Side-chain choices for a minibinder against an archaeal cupin

The target is a cupin domain protein from Euryarchaeota, and the sequence used here may be a single domain of it. The binding site is made up of strand residues, neighbouring loops and a helical patch that carries acidic side chains.

Target sequence: MFFFYDRAEVVEMLPGLTRRTLVSDEKLMICRFDLEKGVEIPGHSHHQDQAGYVVSGRIRLSVDGKNCDLGPGDSYSAPSGAVHSALALERSVVVDTFSPPREDYRNTGD

The starting minibinder, 70 residues long: SLEAERQRLLRMIRVGEKKAESRKRKGDPEAEEFARELATPRELTEKGGTMEELERVRKEAVDVFKKFWQ

Predicted complex (target, then binder):
Amino acid sequence: MFFFYDRAEVVEMLPGLTRRTLVSDEKLMICRFDLEKGVEIPGHSHHQDQAGYVVSGRIRLSVDGKNCDLGPGDSYSAPSGAVHSALALERSVVVDTFSPPREDYRNTGD
Amino acid sequence: SLEAERQRLLRMIRVGEKKAESRKRKGDPEAEEFARELATPRELTEKGGTMEELERVRKEAVDVFKKFWQ
Repeated sequence: MFFFYDRAEVVEMLPGLTRRTLVSDEKLMICRFDLEKGVEIPGHSHHQDQAGYVVSGRIRLSVDGKNCDLGPGDSYSAPSGAVHSALALERSVVVDTFSPPREDYRNTGD
Repeated sequence: SLEAERQRLLRMIRVGEKKAESRKRKGDPEAEEFARELATPRELTEKGGTMEELERVRKEAVDVFKKFWQ
């Protein structure tokens, strides 16, 4: 099955933070997040396993108290229940995967 | 424009409301408080008469989202 970037709904989650759900199937979800410089995603956790990839920019990421600044080509993992947060040091694009899918992130009609 | 900003803010608040509804269905004990805290920003957004008022409400809504972020 194929998914197309320009068919994804664009959702503003916070000022300067938008989400596009690119892949949404039974077991896996892929989301693109666009972050303006200075945007912070506060510390949080969820039951989904999450892995992410920095497409562009620079993100200060914290996972279970371990901090790292990540640039294009770098990746991260937040296993189920891991507390994680992010700060966009530059305007950034990241792609996150979730398993199981986050049900509230599905596009309308999925 | 003022009306465009109002609609943008209402759409953002609705994202939070849908998250609270989903969390309530899953038995999350914080879901009702999250929904209650969104009610004030929603009402003030609907009634706001100036861009300055909507900007204050936006900051309040952001604080609620961050408090209950998952």

The binder's first helix lies along the target from Val11 to Pro15 and also reaches target Asp104. Its third helix and tail cover a largely nonpolar surface that includes target Leu14, Pro15, Ile41 and Pro42. All structures and outcomes here come from computer predictions evaluated at the interface, and none is measured. Each variant is compared with the template, meaning the best design up to that point.

Problem: What happens with leucine in place of Gln70, the binder's last residue?

Solution: Predicted affinity is far lower. Gln70 hydrogen-bonds through its backbone to target Arg102, whereas the leucine variant cannot be placed reliably on the target. Leucine has the same backbone atoms, so that bond alone does not explain the result.

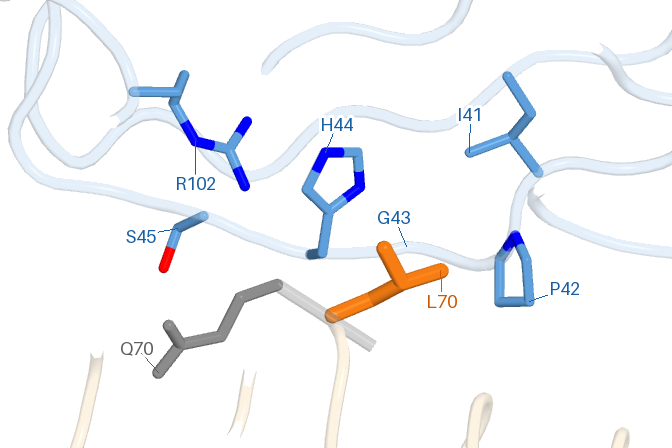
Leucine (orange) in place of binder Gln70 (gray), with target Ile41 through Ser45 and Arg102 in blue. Each close-up shows one of several predicted models, with close polar atoms joined by dashes; the text goes by what most predictions agree on, which may be fewer bonds.

Problem: How does the binder fare with phenylalanine in place of Ser22, in its first helix?

Solution: It ranks better, and this variant becomes the template. Serine only grazes target Asp104, while phenylalanine rests against both Glu103 and Asp104. Acidic residues have nonpolar carbons behind their charged tips, and the larger ring probably gains by reaching them.

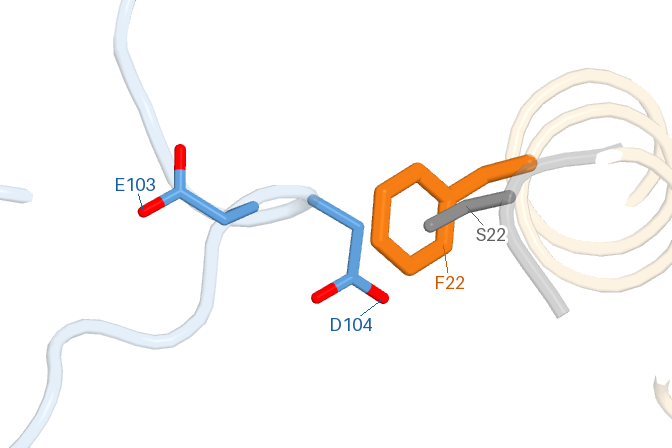
Phenylalanine in place of binder Ser22, with target Glu103 and Asp104.

Problem: What is the effect of arginine in place of Lys66, in the binder's third helix?

Solution: The modelled interaction gets much weaker. Arginine keeps lysine's contact with target Pro42 and adds a hydrogen bond to the backbone of target Glu40, while binder Met12 loses a contact with target Met13. The broader charged group may shift how the binder sits, though these small changes hardly account for so large a drop.

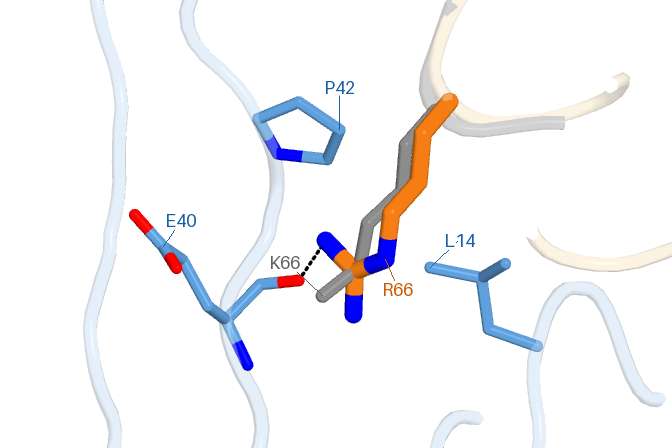
Arginine in place of binder Lys66, with target Leu14, Glu40 and Pro42.

Problem: What does aspartate in place of Phe65 do, in the same binder helix?

Solution: It is predicted to destabilize the complex severely. The phenylalanine ring lies against target Leu14, and with aspartate no dependable binding arrangement emerges. A short, charged side chain is probably a poor partner for leucine, since it covers less surface and is costly to remove from water.

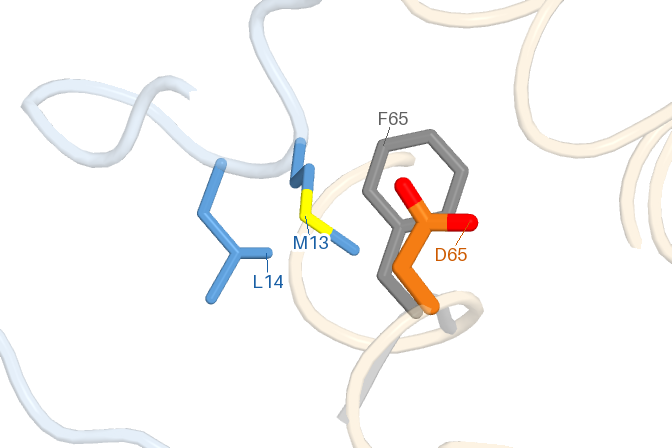
Aspartate in place of binder Phe65, with target Met13 and Leu14.

Problem: How does glutamine in place of Lys19, in the binder's first helix, compare?

Solution: The variant ranks far worse. Lys19 forms a salt bridge with target Asp104, although it also sits near the positive charge of target Arg102. With neutral glutamine the binder's position becomes uncertain, which suggests that the attraction matters more than the repulsion.

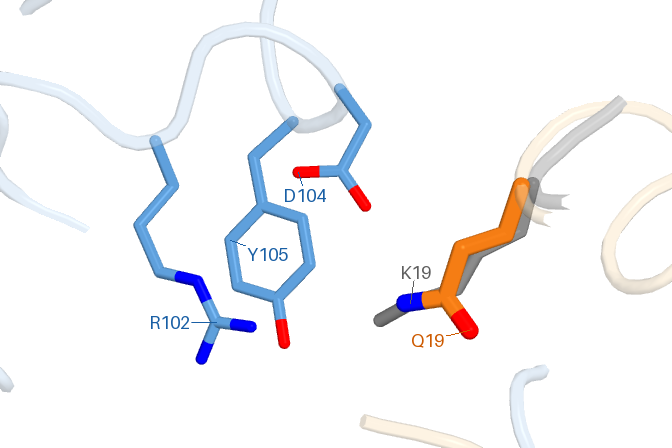
Glutamine in place of binder Lys19, overlaid on the template's pose, with target Arg102, Asp104 and Tyr105.

Problem: What follows from phenylalanine in place of Gln70, at the binder's tail?

Solution: This variant underperforms badly in silico. The template's backbone bond to target Arg102 gives way to a complex too uncertain to interpret. As with leucine, a bulky nonpolar group may be ill suited to a chain end beside charged target residues.

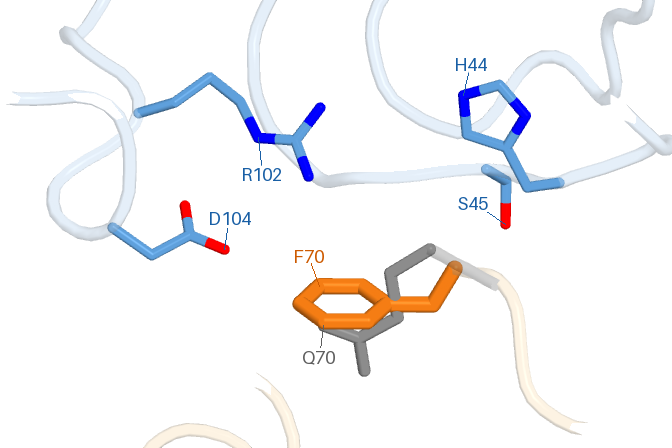
Phenylalanine in place of binder Gln70, with target His44, Ser45, Arg102 and Asp104.

Problem: What if the binder's first helix carries histidine in place of Lys19?

Solution: Predicted affinity is much lower, and the model settles on no convincing placement. Histidine is shorter than lysine and mostly uncharged at neutral pH. Like glutamine, it probably cannot replace the salt bridge to target Asp104.

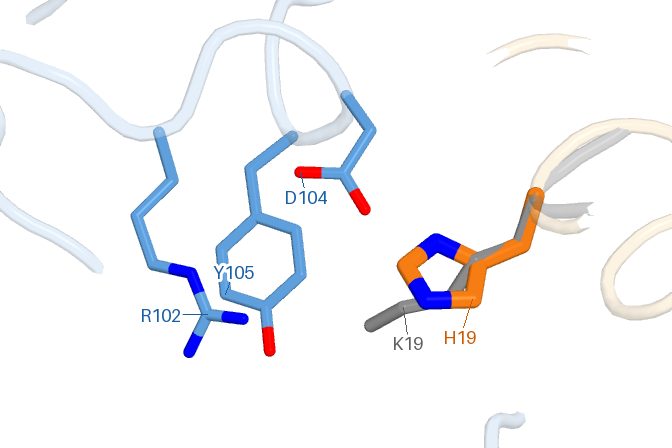
Histidine in place of binder Lys19, overlaid on the template's pose, with target Arg102, Asp104 and Tyr105.

Problem: How does the binder respond to alanine in place of Lys66?

Solution: It ranks worse. The binder adopts a different orientation, in which alanine only brushes target His44 and Ser45. Lysine's long carbon chain, lying against target Pro42, may help hold the original orientation in a way that a methyl group cannot.

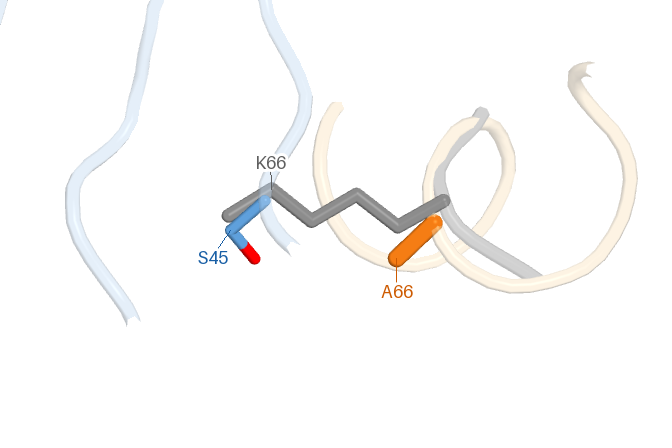
Alanine in place of binder Lys66, with the template overlaid on the new pose and target Ser45 shown.

Problem: What comes of tyrosine in place of Val62, in the binder's third helix?

Solution: The mutation is predicted to destabilize the complex greatly. Valine nestles against target Leu14 and Pro15, while the tyrosine variant has no trustworthy docked structure. A likely reason is that this space suits a compact nonpolar group and cannot take a large ring.

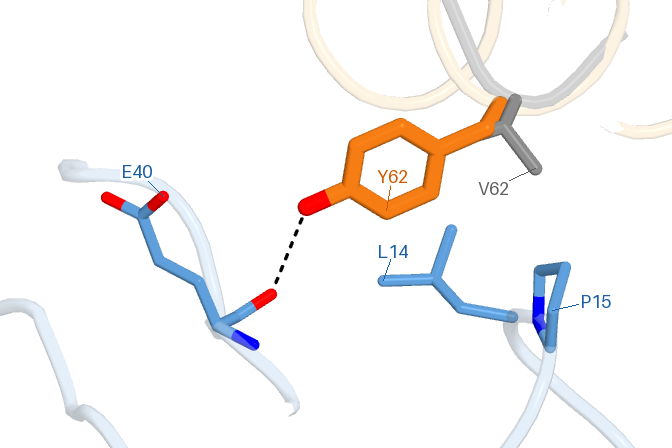
Tyrosine in place of binder Val62, with target Leu14, Pro15 and Glu40.

Problem: Where does phenylalanine in place of Trp69, in the binder's tail, leave the design?

Solution: The modelled interaction gets far weaker. Tryptophan spans target Met13, Leu14, Leu17, Ile41, Pro42 and His44. Phenylalanine no longer reaches Leu14 or Leu17, and binder Met12 also parts from target Met13. The pocket appears to need the full breadth of tryptophan's fused rings.

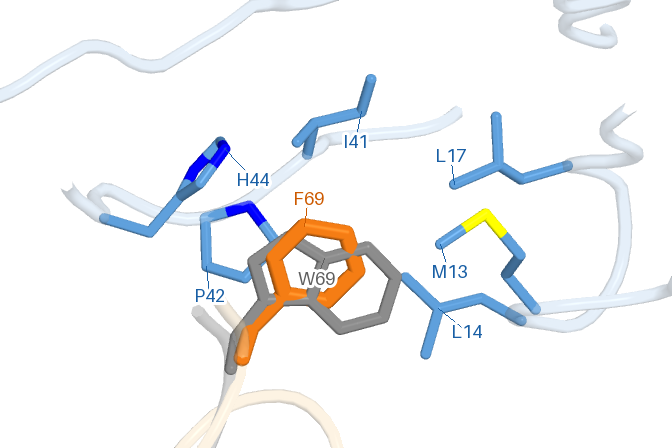
Phenylalanine in place of binder Trp69, with target Met13, Leu14, Leu17, Ile41, Pro42 and His44.

Problem: What about histidine in place of Lys66 on the binder?

Solution: It underperforms by a wide margin in silico. The binder sits differently, and histidine hydrogen-bonds to the backbone of target Ser45 instead of lying against Pro42. Taken with arginine and alanine, this suggests that the position favors lysine's particular combination of reach, slim shape and charge.

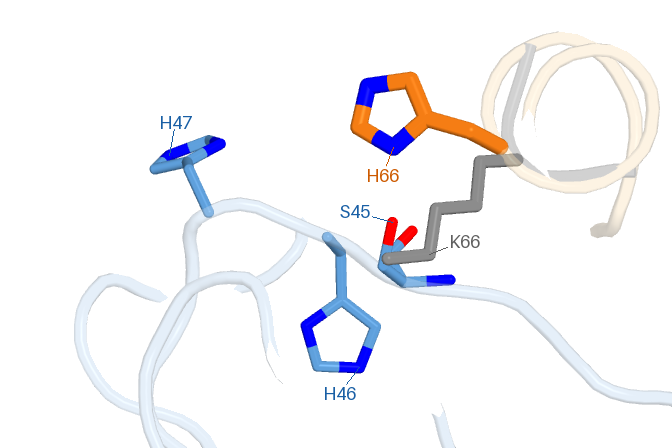
Histidine in place of binder Lys66, with the template overlaid on the new pose and target Ser45, His46 and His47 shown.

Problem: What happens with isoleucine in place of Met12, in the binder's first helix?

Solution: Predicted affinity is higher, and Ile12 joins Phe22 in the template. Isoleucine keeps the contacts with target Glu12, Leu14 and Pro15 but gives up the one with Met13, so that contact seems dispensable. Elsewhere, binder Lys66 gains a salt bridge to target Glu40. The stiffer, branched side chain may seat the binder in a way that lets those charges meet.

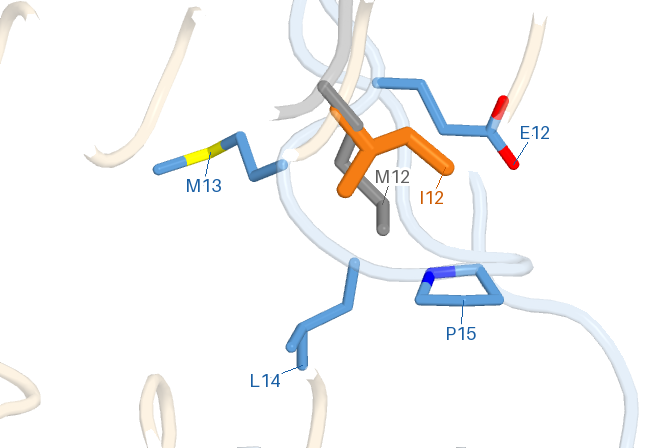
Isoleucine in place of binder Met12, with target Glu12, Met13, Leu14 and Pro15.

Problem: What is the effect of lysine in place of Gly49, in the loop before the binder's third helix?

Solution: The variant ranks about the same, and the template keeps glycine. Neither residue makes a consistent contact with the target, which probably explains why the added bulk and charge count for little.

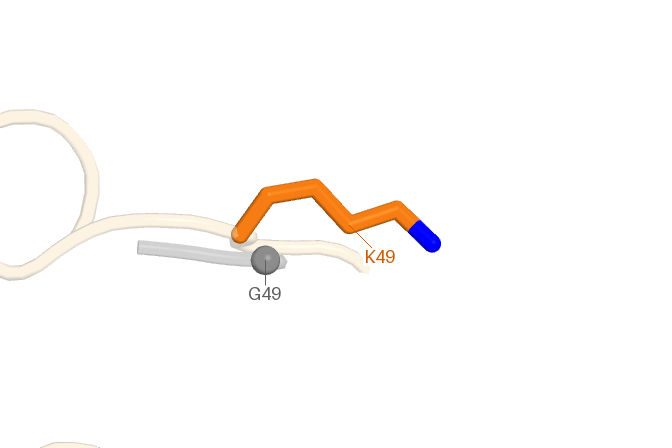
Lysine in place of binder Gly49, with no target residue near enough to show.

Problem: How does alanine in place of Glu52, early in the binder's third helix, compare?

Solution: Predicted affinity is essentially unchanged, and the mutation is not carried forward. Glutamate has no regular partner on the target, and alanine finds none, so the interface apparently does not depend on this charge.

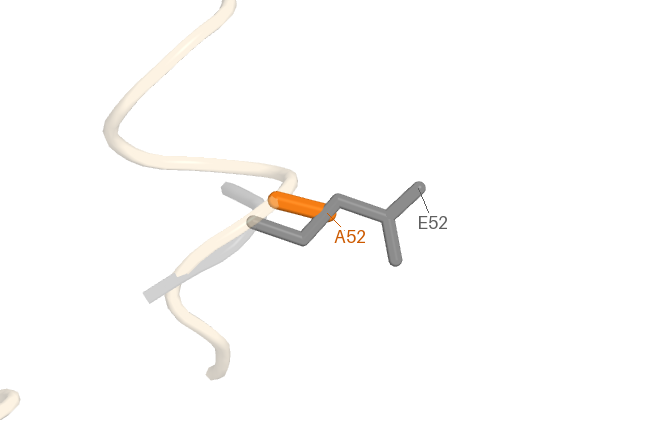
Alanine in place of binder Glu52, with no target residue within drawing range.

Problem: What if the binder ends with glycine in place of Gln70?

Solution: The modelled interaction gets weaker. Glycine preserves the backbone hydrogen bond to target Arg102, although binder Lys19 no longer presses against target Asp104. Extra flexibility may loosen the tail, but the contacts do not establish the cause. The setback is smaller than those seen with leucine and phenylalanine.

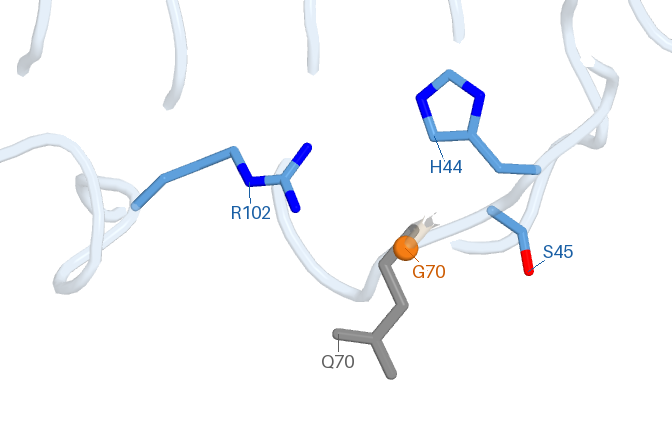
Glycine in place of binder Gln70, with target His44, Ser45 and Arg102.

Problem: What does tyrosine in place of Ile12 do in the binder's first helix?

Solution: The design ranks far worse. Tyrosine still touches target Glu12 and Leu14 and hydrogen-bonds to the backbone of Met13, but it loses Pro15. Binder Phe65 comes away from target Leu14, and binder Lys66 trades its salt bridge with target Glu40 for contact with that leucine. The large ring seems to disturb the fit of the third helix.

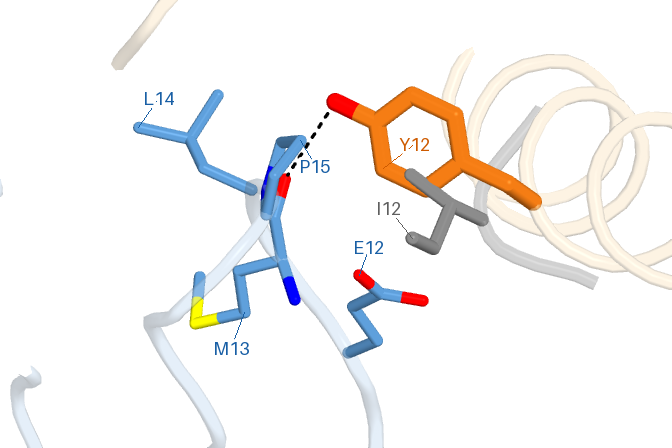
Tyrosine in place of binder Ile12, with target Glu12, Met13, Leu14 and Pro15.

Problem: How does the binder fare with histidine in place of Gly16, also in its first helix?

Solution: The mutation is predicted to stabilize the complex and enters the template. Glycine has no lasting contact with the target, whereas histidine hydrogen-bonds to the backbone of target Met13. Binder Lys19 now lies near the like charge of target Arg19 and loses its close packing with target Asp104, though their salt bridge remains. The new bond plausibly outweighs these costs, and replacing glycine may also steady the helix.

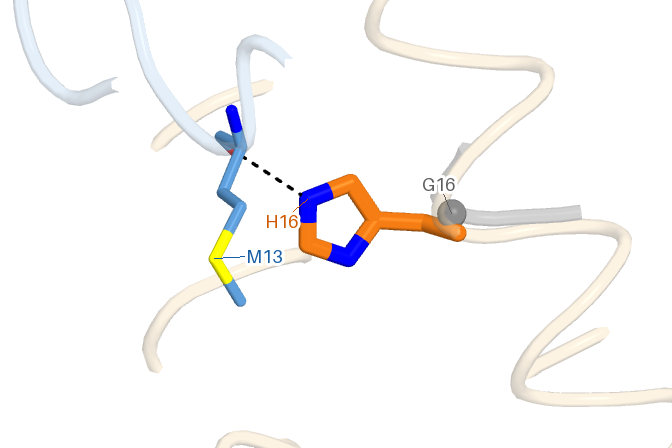
Histidine in place of binder Gly16, with target Met13.

The best design overall has isoleucine in place of Met12, histidine in place of Gly16 and phenylalanine in place of Ser22. It ranks far better than the starting design, and its interface is predicted with confidence.

Its sequence: SLEAERQRLLRIIRVHEKKAEFRKRKGDPEAEEFARELATPRELTEKGGTMEELERVRKEAVDVFKKFWQ

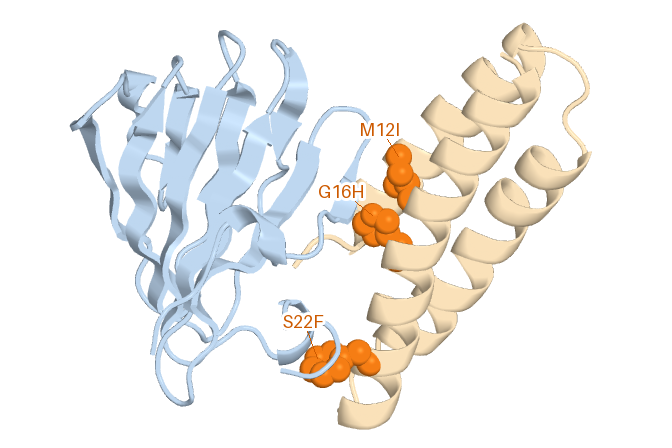
The whole final complex, with the target in pale blue, the binder in pale orange and the side chains that differ from the start as orange spheres.

Against this target, the predictions favor a closely fitted nonpolar centre around target Leu14 and Pro15. On the binder, that means compact, branched side chains at Ile12 and Val62, an aromatic ring at Phe65, and the full bulk of Trp69 reaching across to target Leu17 and Ile41. Around this centre they favor binder Lys19 paired with target Asp104, binder Lys66 beside target Pro42 and Glu40, binder His16 bonded to the backbone of target Met13, and binder Phe22 against the target's acidic helix. Glutamine is the preferred final residue among those tried, while the mutations at binder positions 49 and 52 make little difference.

The predictions argue against tyrosine at binder positions 12 or 62, aspartate at 65, a smaller ring at 69, a bulky nonpolar residue or glycine at 70, and replacing the lysine at 19 or 66. They also give little reason to value a new hydrogen bond by itself: it accompanies a gain where the binder had no side chain, and losses where the mutation displaces one already packed against the target.